The target is the beta-sandwich domain of the ATP synthase delta/epsilon chain from Eubacterium pyruvativorans.

Target sequence: MAQKVKLEIMTPRELLYRDEVDSVSVKTVSGSEGFMAGHTWALKLLPEQGGVTIRNGKNTRKARLRGGCLYVRDDIIILCDEAEWVS

Starting minibinder: MSKSSRKLAKKLLKKAEEFLEDPKANEMTDEMIEVIDDMIDLIRELLEEGPTDESIETIRDMIELITLLYKKVESN

Co-folded model of the target and the binder:
Amino acid sequence: MAQKVKLEIMTPRELLYRDEVDSVSVKTVSGSEGFMAGHTWALKLLPEQGGVTIRNGKNTRKARLRGGCLYVRDDIIILCDEAEWVS
Amino acid sequence: MSKSSRKLAKKLLKKAEEFLEDPKANEMTDEMIEVIDDMIDLIRELLEEGPTDESIETIRDMIELITLLYKKVESN
Repeated sequence: MAQKVKLEIMTPRELLYRDEVDSVSVKTVSGSEGFMAGHTWALKLLPEQGGVTIRNGKNTRKARLRGGCLYVRDDIIILCDEAEWVS
Repeated sequence: MSKSSRKLAKKLLKKAEEFLEDPKANEMTDEMIEVIDDMIDLIRELLEEGPTDESIETIRDMIELITLLYKKVESN
């Protein structure tokens, strides 16, 4: 039984994404890291040219991210300057 | 051992709390404000638990992020 985790992607002025998903892979300044339900809290910095891959069932979505951070508590939160969906 | 870092973290936490009282903070979405509130709550929890040098560094990073988010709203 795979548990889903809530993912939100936002800028200071706009909520860009909110859903429950299976996993999230994020390119951080220290490399690519995967996150899913049950991860302990974390704070990771995002590079100026980063990205996120979101897996939910058979669906995969990708976005380019510019700057910001990944903040993990109970939910996964991506705070970014800009995001652009690539599919 | 990091008494000066602990003192700095508490001072920066106070500034972050004051940021949320600033009317310009209302230009952020409710969702962003909730995230910042949660970060502040986590910082308080880490300080109460008897922070380590590692957790103090993380607190400083969170506070620096909150400060940068405020500057992005202010510059627009």

Every structure here, and every gain, loss or tie in binding, is a computational estimate rather than a measurement.

Q: The first trial makes the binder mutations M28L/L42D. M28 grazes target P12, while L42 rests against target W41 and R73. How would you describe the predicted impact on binding?

A: Strongly negative. No reliable bound structure emerges, and this trial cannot separate the two mutations. The starting design remains the current lead.

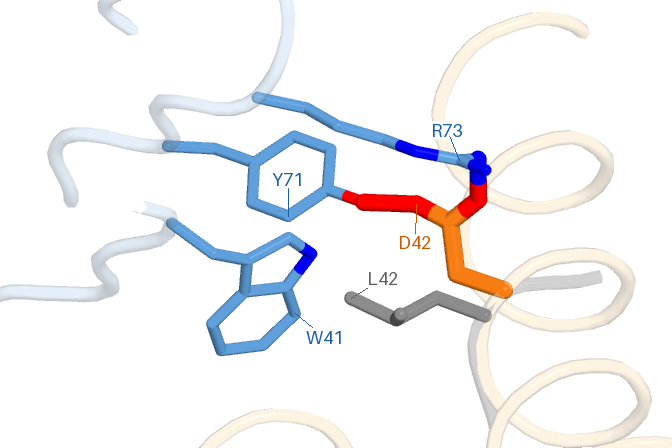
L42D near target W41, Y71 and R73, with the old side chain gray, the new one orange and target residues blue. Each close-up shows one of several predicted models, with close polar atoms joined by dashes; the text follows the consensus of the predictions, so the two can differ.

Q: Binder L69, in helix 4, only brushes target P12 and L79. Can L69A out-bind the current lead?

A: Yes, it is predicted to, and L69A is kept. Alanine settles against target P12, as does binder K72, while binder T58 and L65 reach target L43. The smaller side chain may let the helix sit more snugly.

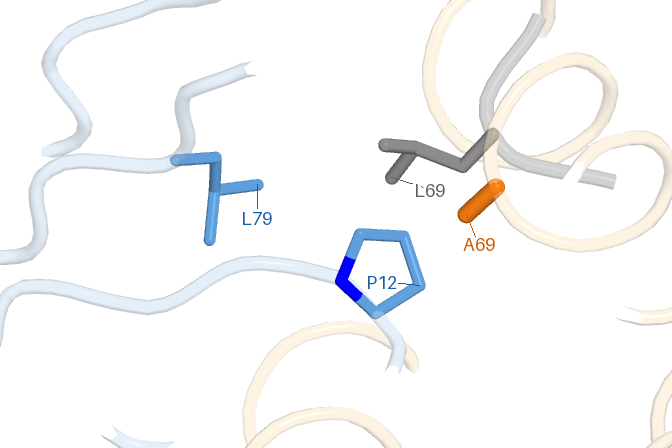
L69A with target P12 and L79.

Q: Binder L42, in helix 3, now lies against target W41, Y71 and R73. Would L42D alone strengthen the grip?

A: No, predicted binding stays roughly where it was, so the lead is unchanged. Aspartate hydrogen-bonds to target W41 and Y71 and forms a salt bridge with R73, but binder D38 loses hydrogen bonds to Y71 and R73. The gains and losses may cancel.

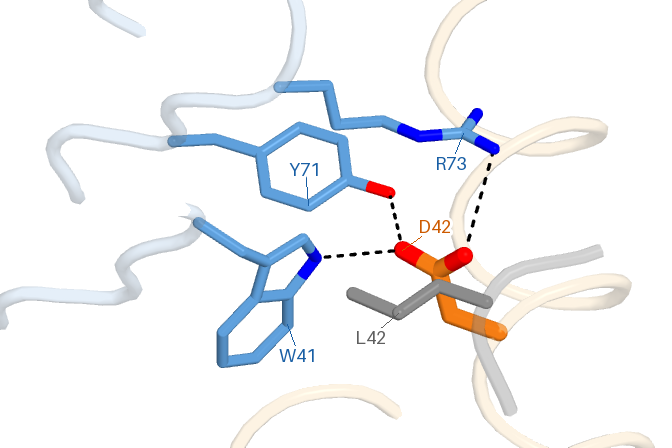
L42D with target W41, Y71 and R73.

Q: Binder loop residue T29 makes a backbone hydrogen bond with target P12 and touches R13 and E14. Does the T29A variant hold on more tightly?

A: Seemingly yes, in the model, and T29A joins the lead. Alanine keeps the same contacts, so the threonine hydroxyl appears dispensable. Binder L65 reaches target L45 and binder E27 loses its salt bridge to target R13, but the contacts do not clearly explain the gain.

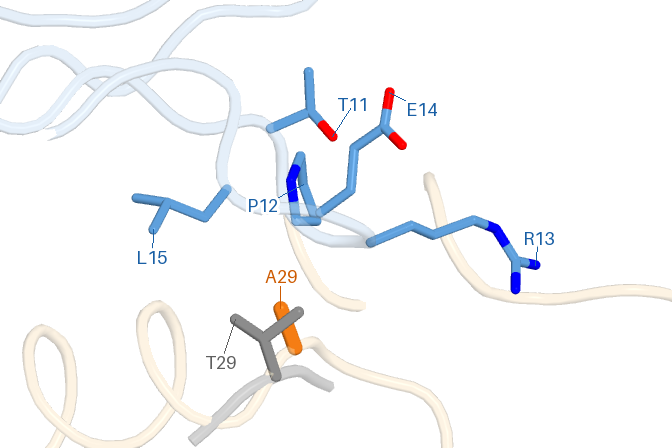
T29A beside target residues T11 through L15.

Q: Binder A69 sits against target P12. What impact would you expect from A69Y?

A: Negative, most likely, so alanine stays. Tyrosine reaches both P12 and L79 on the target, but binder K72 leaves P12 and binder E45 loses its salt bridge to target R73. Since alanine also beats leucine here, bulk probably disturbs the helix's fit.

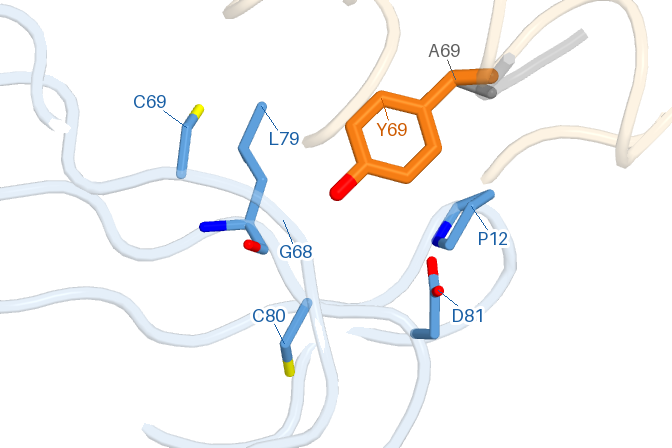
A69Y with target residues including P12, C69, L79 and D81.

Q: Binder D38 hydrogen-bonds to target Y71 and R73 and pairs with the charge of R73. Binder K72 touches target P12 and lies near the like-charged R66. Can D38Q/K72D beat the current lead?

A: No, it is predicted to fall far short, with no dependable binding mode. Losing the charge on D38 is a plausible cause, though K72D could also be responsible.

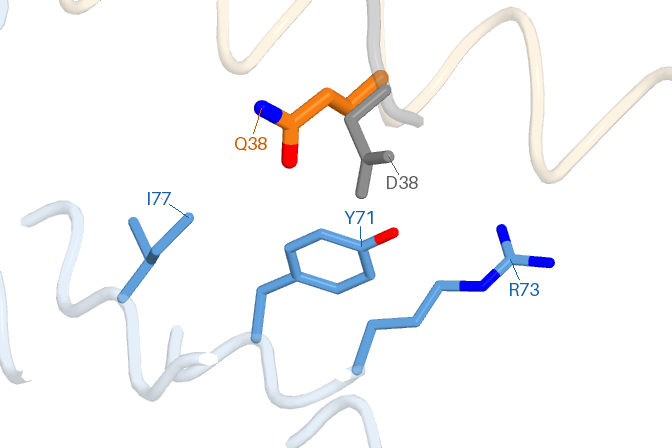
D38Q with target Y71, R73 and I77.

Q: Binder E74, late in helix 4, has only a glancing contact with target R13. Would E74G strengthen binding?

A: No, computed binding is about the same, and E74 stays. Glycine makes no lasting contact, suggesting that the glutamate contributes little to the interface.

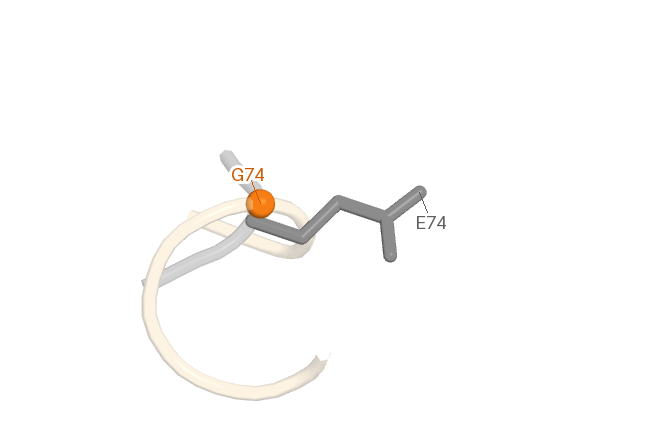
E74G, with no target residue close enough to draw.

Q: In the current lead, which now carries T29A/L69A, binder L42 still meets target W41, Y71 and R73. Does L42D give a tighter hold in this background?

A: Seemingly not; the modelled grip loosens greatly. Aspartate again bonds to target Y71 and R73, but now misses W41, and binder D38 again loses hydrogen bonds. The neighboring acids may compete for the same partners, with no W41 contact to compensate this time. A tie in one background need not transfer to another.

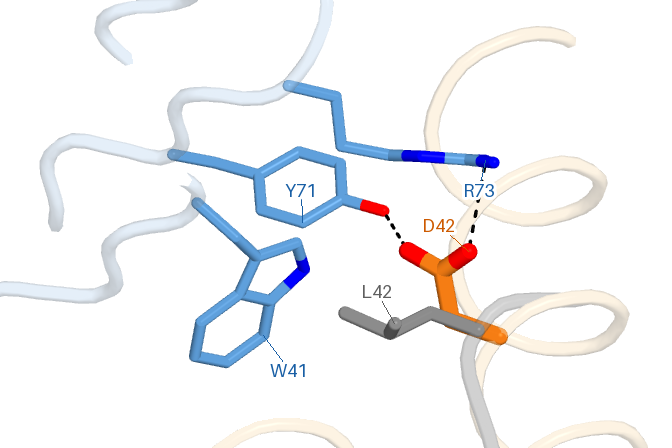
L42D with target W41, Y71 and R73.

Q: Binder V35, in helix 3, nestles among target M10, Y71, I77 and L79. How would you describe the likely impact of V35R?

A: Severely negative, by prediction, and no trustworthy complex forms. A long, charged side chain probably cannot fit this hydrophobic patch or stay solvated there.

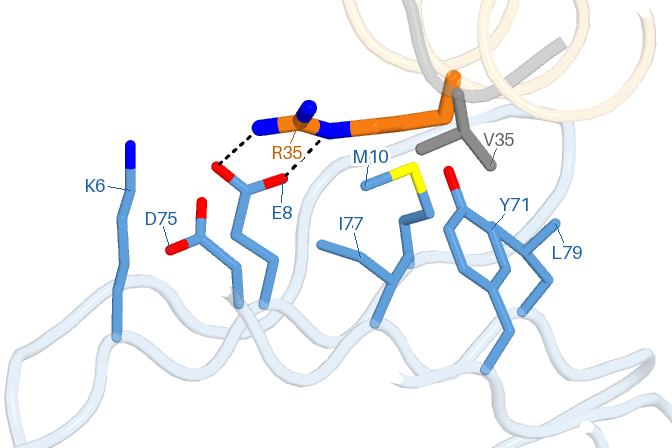
V35R with target residues including M10, Y71, I77 and L79.

Q: Binder L46 leans on target W41, and binder E74 skims target R13. Can L46F/E74W out-bind the current lead?

A: No, its computed binding is far weaker. Phenylalanine still meets W41, while the new tryptophan finds no stable partner. Binder L42 loses target Y71 and binder T58 loses target L43, so added bulk may shift the helices, though neither mutation can be singled out.

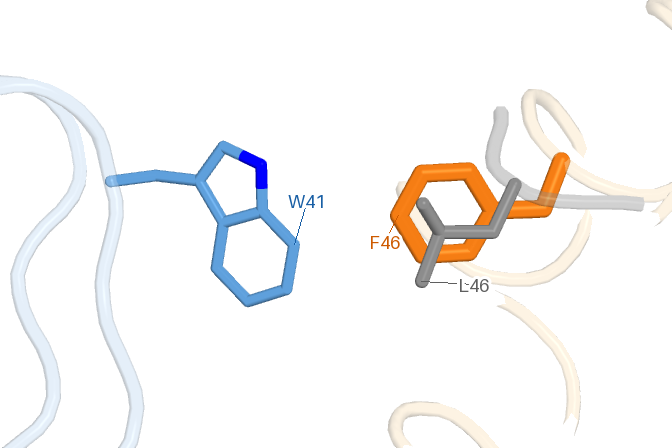
L46F with target W41.

Q: Binder E45, in helix 3, forms a salt bridge with target R73. Would E45M strengthen the grip?

A: No, predicted binding hardly moves, and the mutation is not kept. Methionine only grazes target W41, but binder D41 now pairs with target R73. That substitute acid may explain why E45 is replaceable.

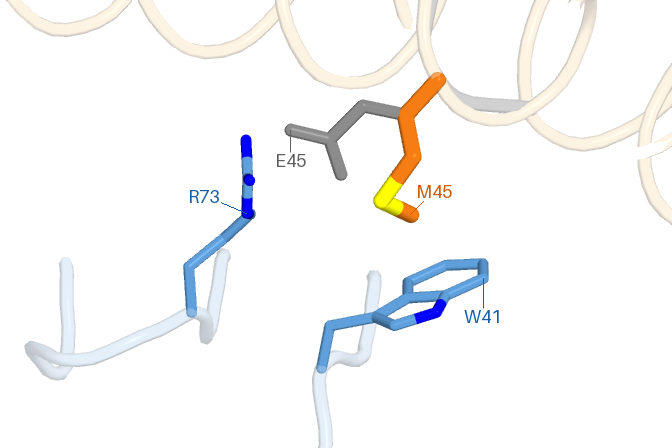
E45M with target W41 and R73.

Q: Binder A69 rests on target P12 from within helix 4. Does the A69P variant hold on more tightly?

A: Seemingly not; predicted binding drops sharply, and the model cannot place the binder reliably. Proline lacks the backbone NH that a helix needs, so being small is probably not enough here.

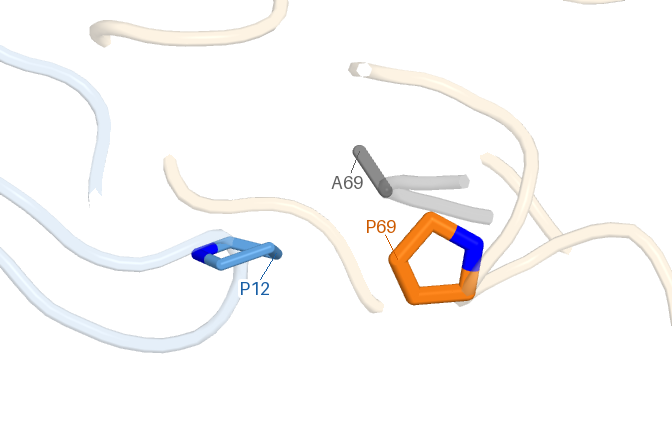
A69P overlaid on the earlier design's pose, with target P12.

Q: Binder D61, in helix 4, lightly touches target L43. What impact would you expect from D61S?

A: Negative, most likely, so D61 stays. Serine keeps the same faint contact and binder E27 regains its salt bridge to target R13, which leaves the decline unexplained.

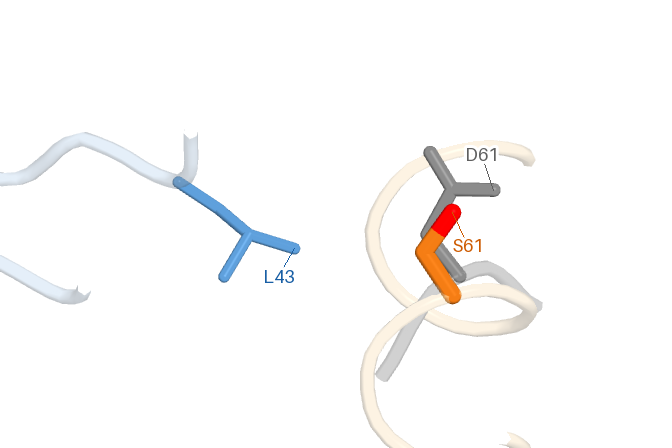
D61S with target L43.

Q: Neither binder L68, in helix 4, nor N76, at the chain's end, is in steady contact with the target. Can L68R/N76Q out-bind the current lead?

A: Yes, it is predicted to, and both mutations are carried forward. Neither new residue engages the target. Binder E27 pairs with target R13 again, but it also does so in weaker variants, so the contacts explain neither the gain nor which mutation supplies it.

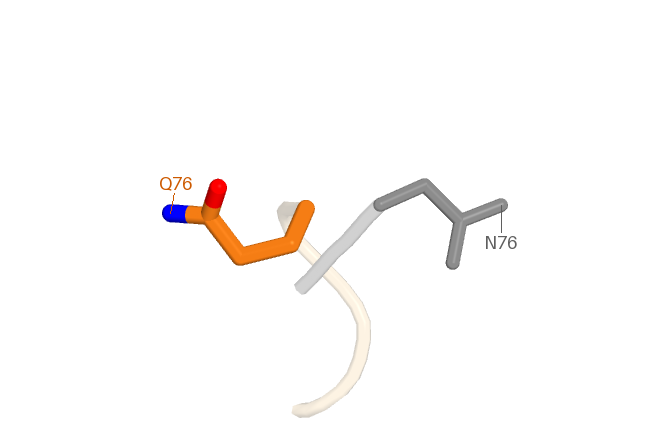
N76Q, with no target residue close enough to draw.

Q: Binder M32, in helix 3, lies across target M10, P12 and L79, while binder E74 now has no regular partner. Would M32I/E74D strengthen the grip?

A: No, it greatly weakens predicted binding. Isoleucine keeps target M10 and P12 and adds T11, but both it and binder V35 lose target L79. D74 stays out of contact. The shorter, branched isoleucine may lack methionine's reach, although it is not tested alone.

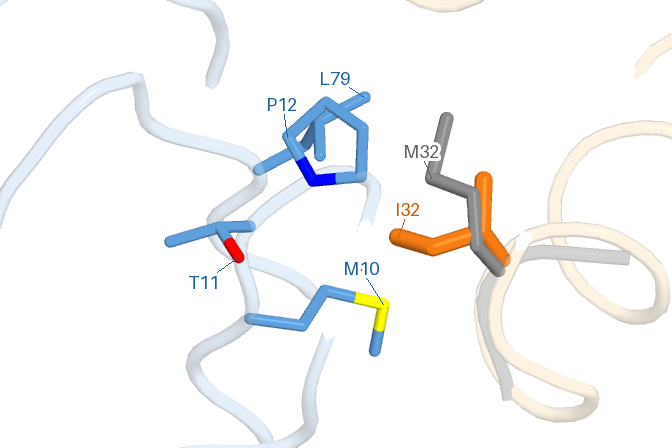
M32I with target M10, T11, P12 and L79.

Q: Binder V73, late in helix 4, touches target P12 and R13 and makes a backbone hydrogen bond to R13. Does the V73Y variant hold on more tightly?

A: Seemingly not; its computed grip is far looser. Tyrosine still touches R13 but loses P12 and the hydrogen bond, and binder E27 also parts from R13. The ring is probably too large to fit against this target loop.

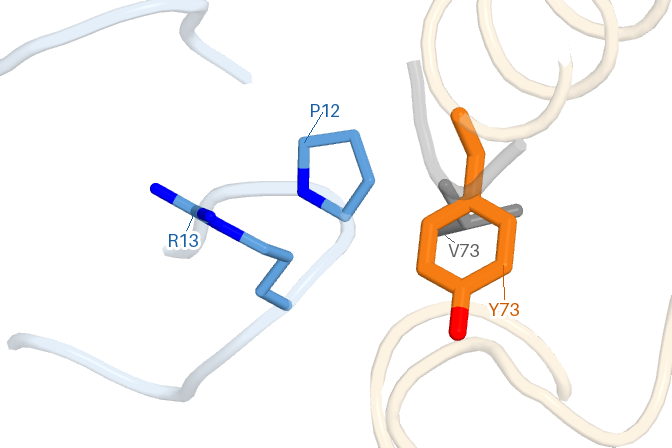
V73Y with target P12 and R13.

Q: Binder D38 hydrogen-bonds to target Y71 and R73 and forms a salt bridge with R73. How would you describe the predicted impact of D38N?

A: Strongly negative. Asparagine keeps hydrogen bonds to both residues but loses the salt bridge and the packing against R73, while binder V35 slips off target Y71. Because the shape is nearly unchanged, the charge likely matters, which also fits the D38Q/K72D result.

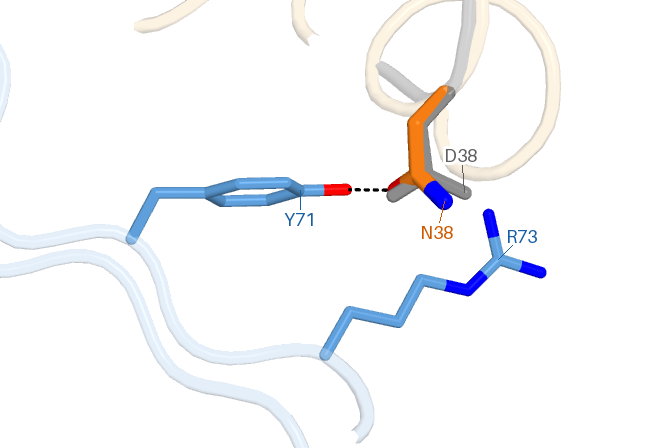
D38N with target Y71 and R73.

Q: Binder loop residue M28 just brushes target P12. Can M28L alone out-bind the current lead?

A: No, it is predicted to fall short, and M28 stays. Leucine sits more firmly on P12, but binder L65 loses target G68. A closer local contact may come at the expense of the fit elsewhere.

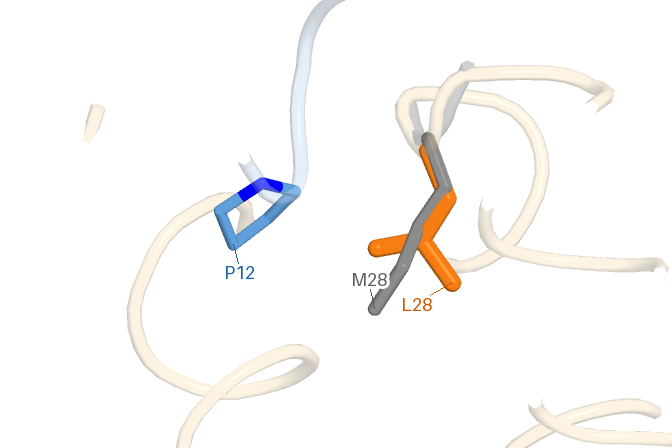
M28L with target P12.

The best design overall carries T29A/L68R/L69A/N76Q. It has a confidently modelled interface and is predicted to bind far better than the starting design.

Final sequence: MSKSSRKLAKKLLKKAEEFLEDPKANEMADEMIEVIDDMIDLIRELLEEGPTDESIETIRDMIELITRAYKKVESQ

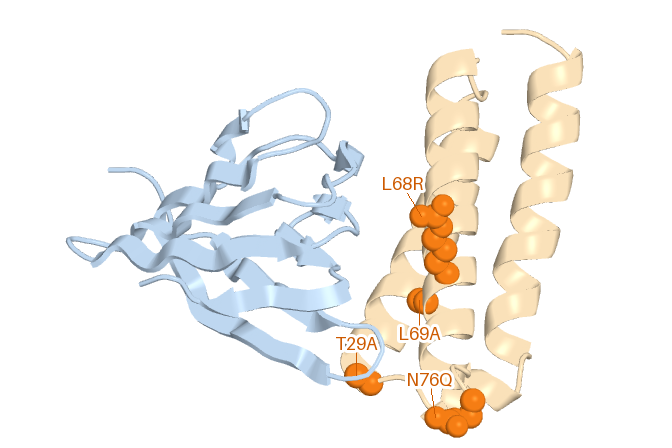
The final complex, with the target pale blue, the binder pale orange and side chains that differ from the start shown as orange spheres.

The predictions favor a binder that covers the hydrophobic patch of target M10, Y71, I77 and L79 with nonpolar side chains: compact valine at binder position 35 and, less certainly, flexible methionine at 32. Beside the patch, target Y71 and R73 call for aspartate at binder 38, with leucine at 42 reaching target W41. The acid at binder 45 appears replaceable.

Around target P12 and R13, the predictions favor small residues: alanine at binder 29 and 69 and valine at 73, with the backbone hydrogen bonds from 29 and 73 intact. They also favor keeping binder M28 and D61 and adding L68R/N76Q, for less clear reasons. They argue against arginine at binder 35, neutralizing 38, an extra acid at 42, tyrosine at 69 or 73, and proline at 69.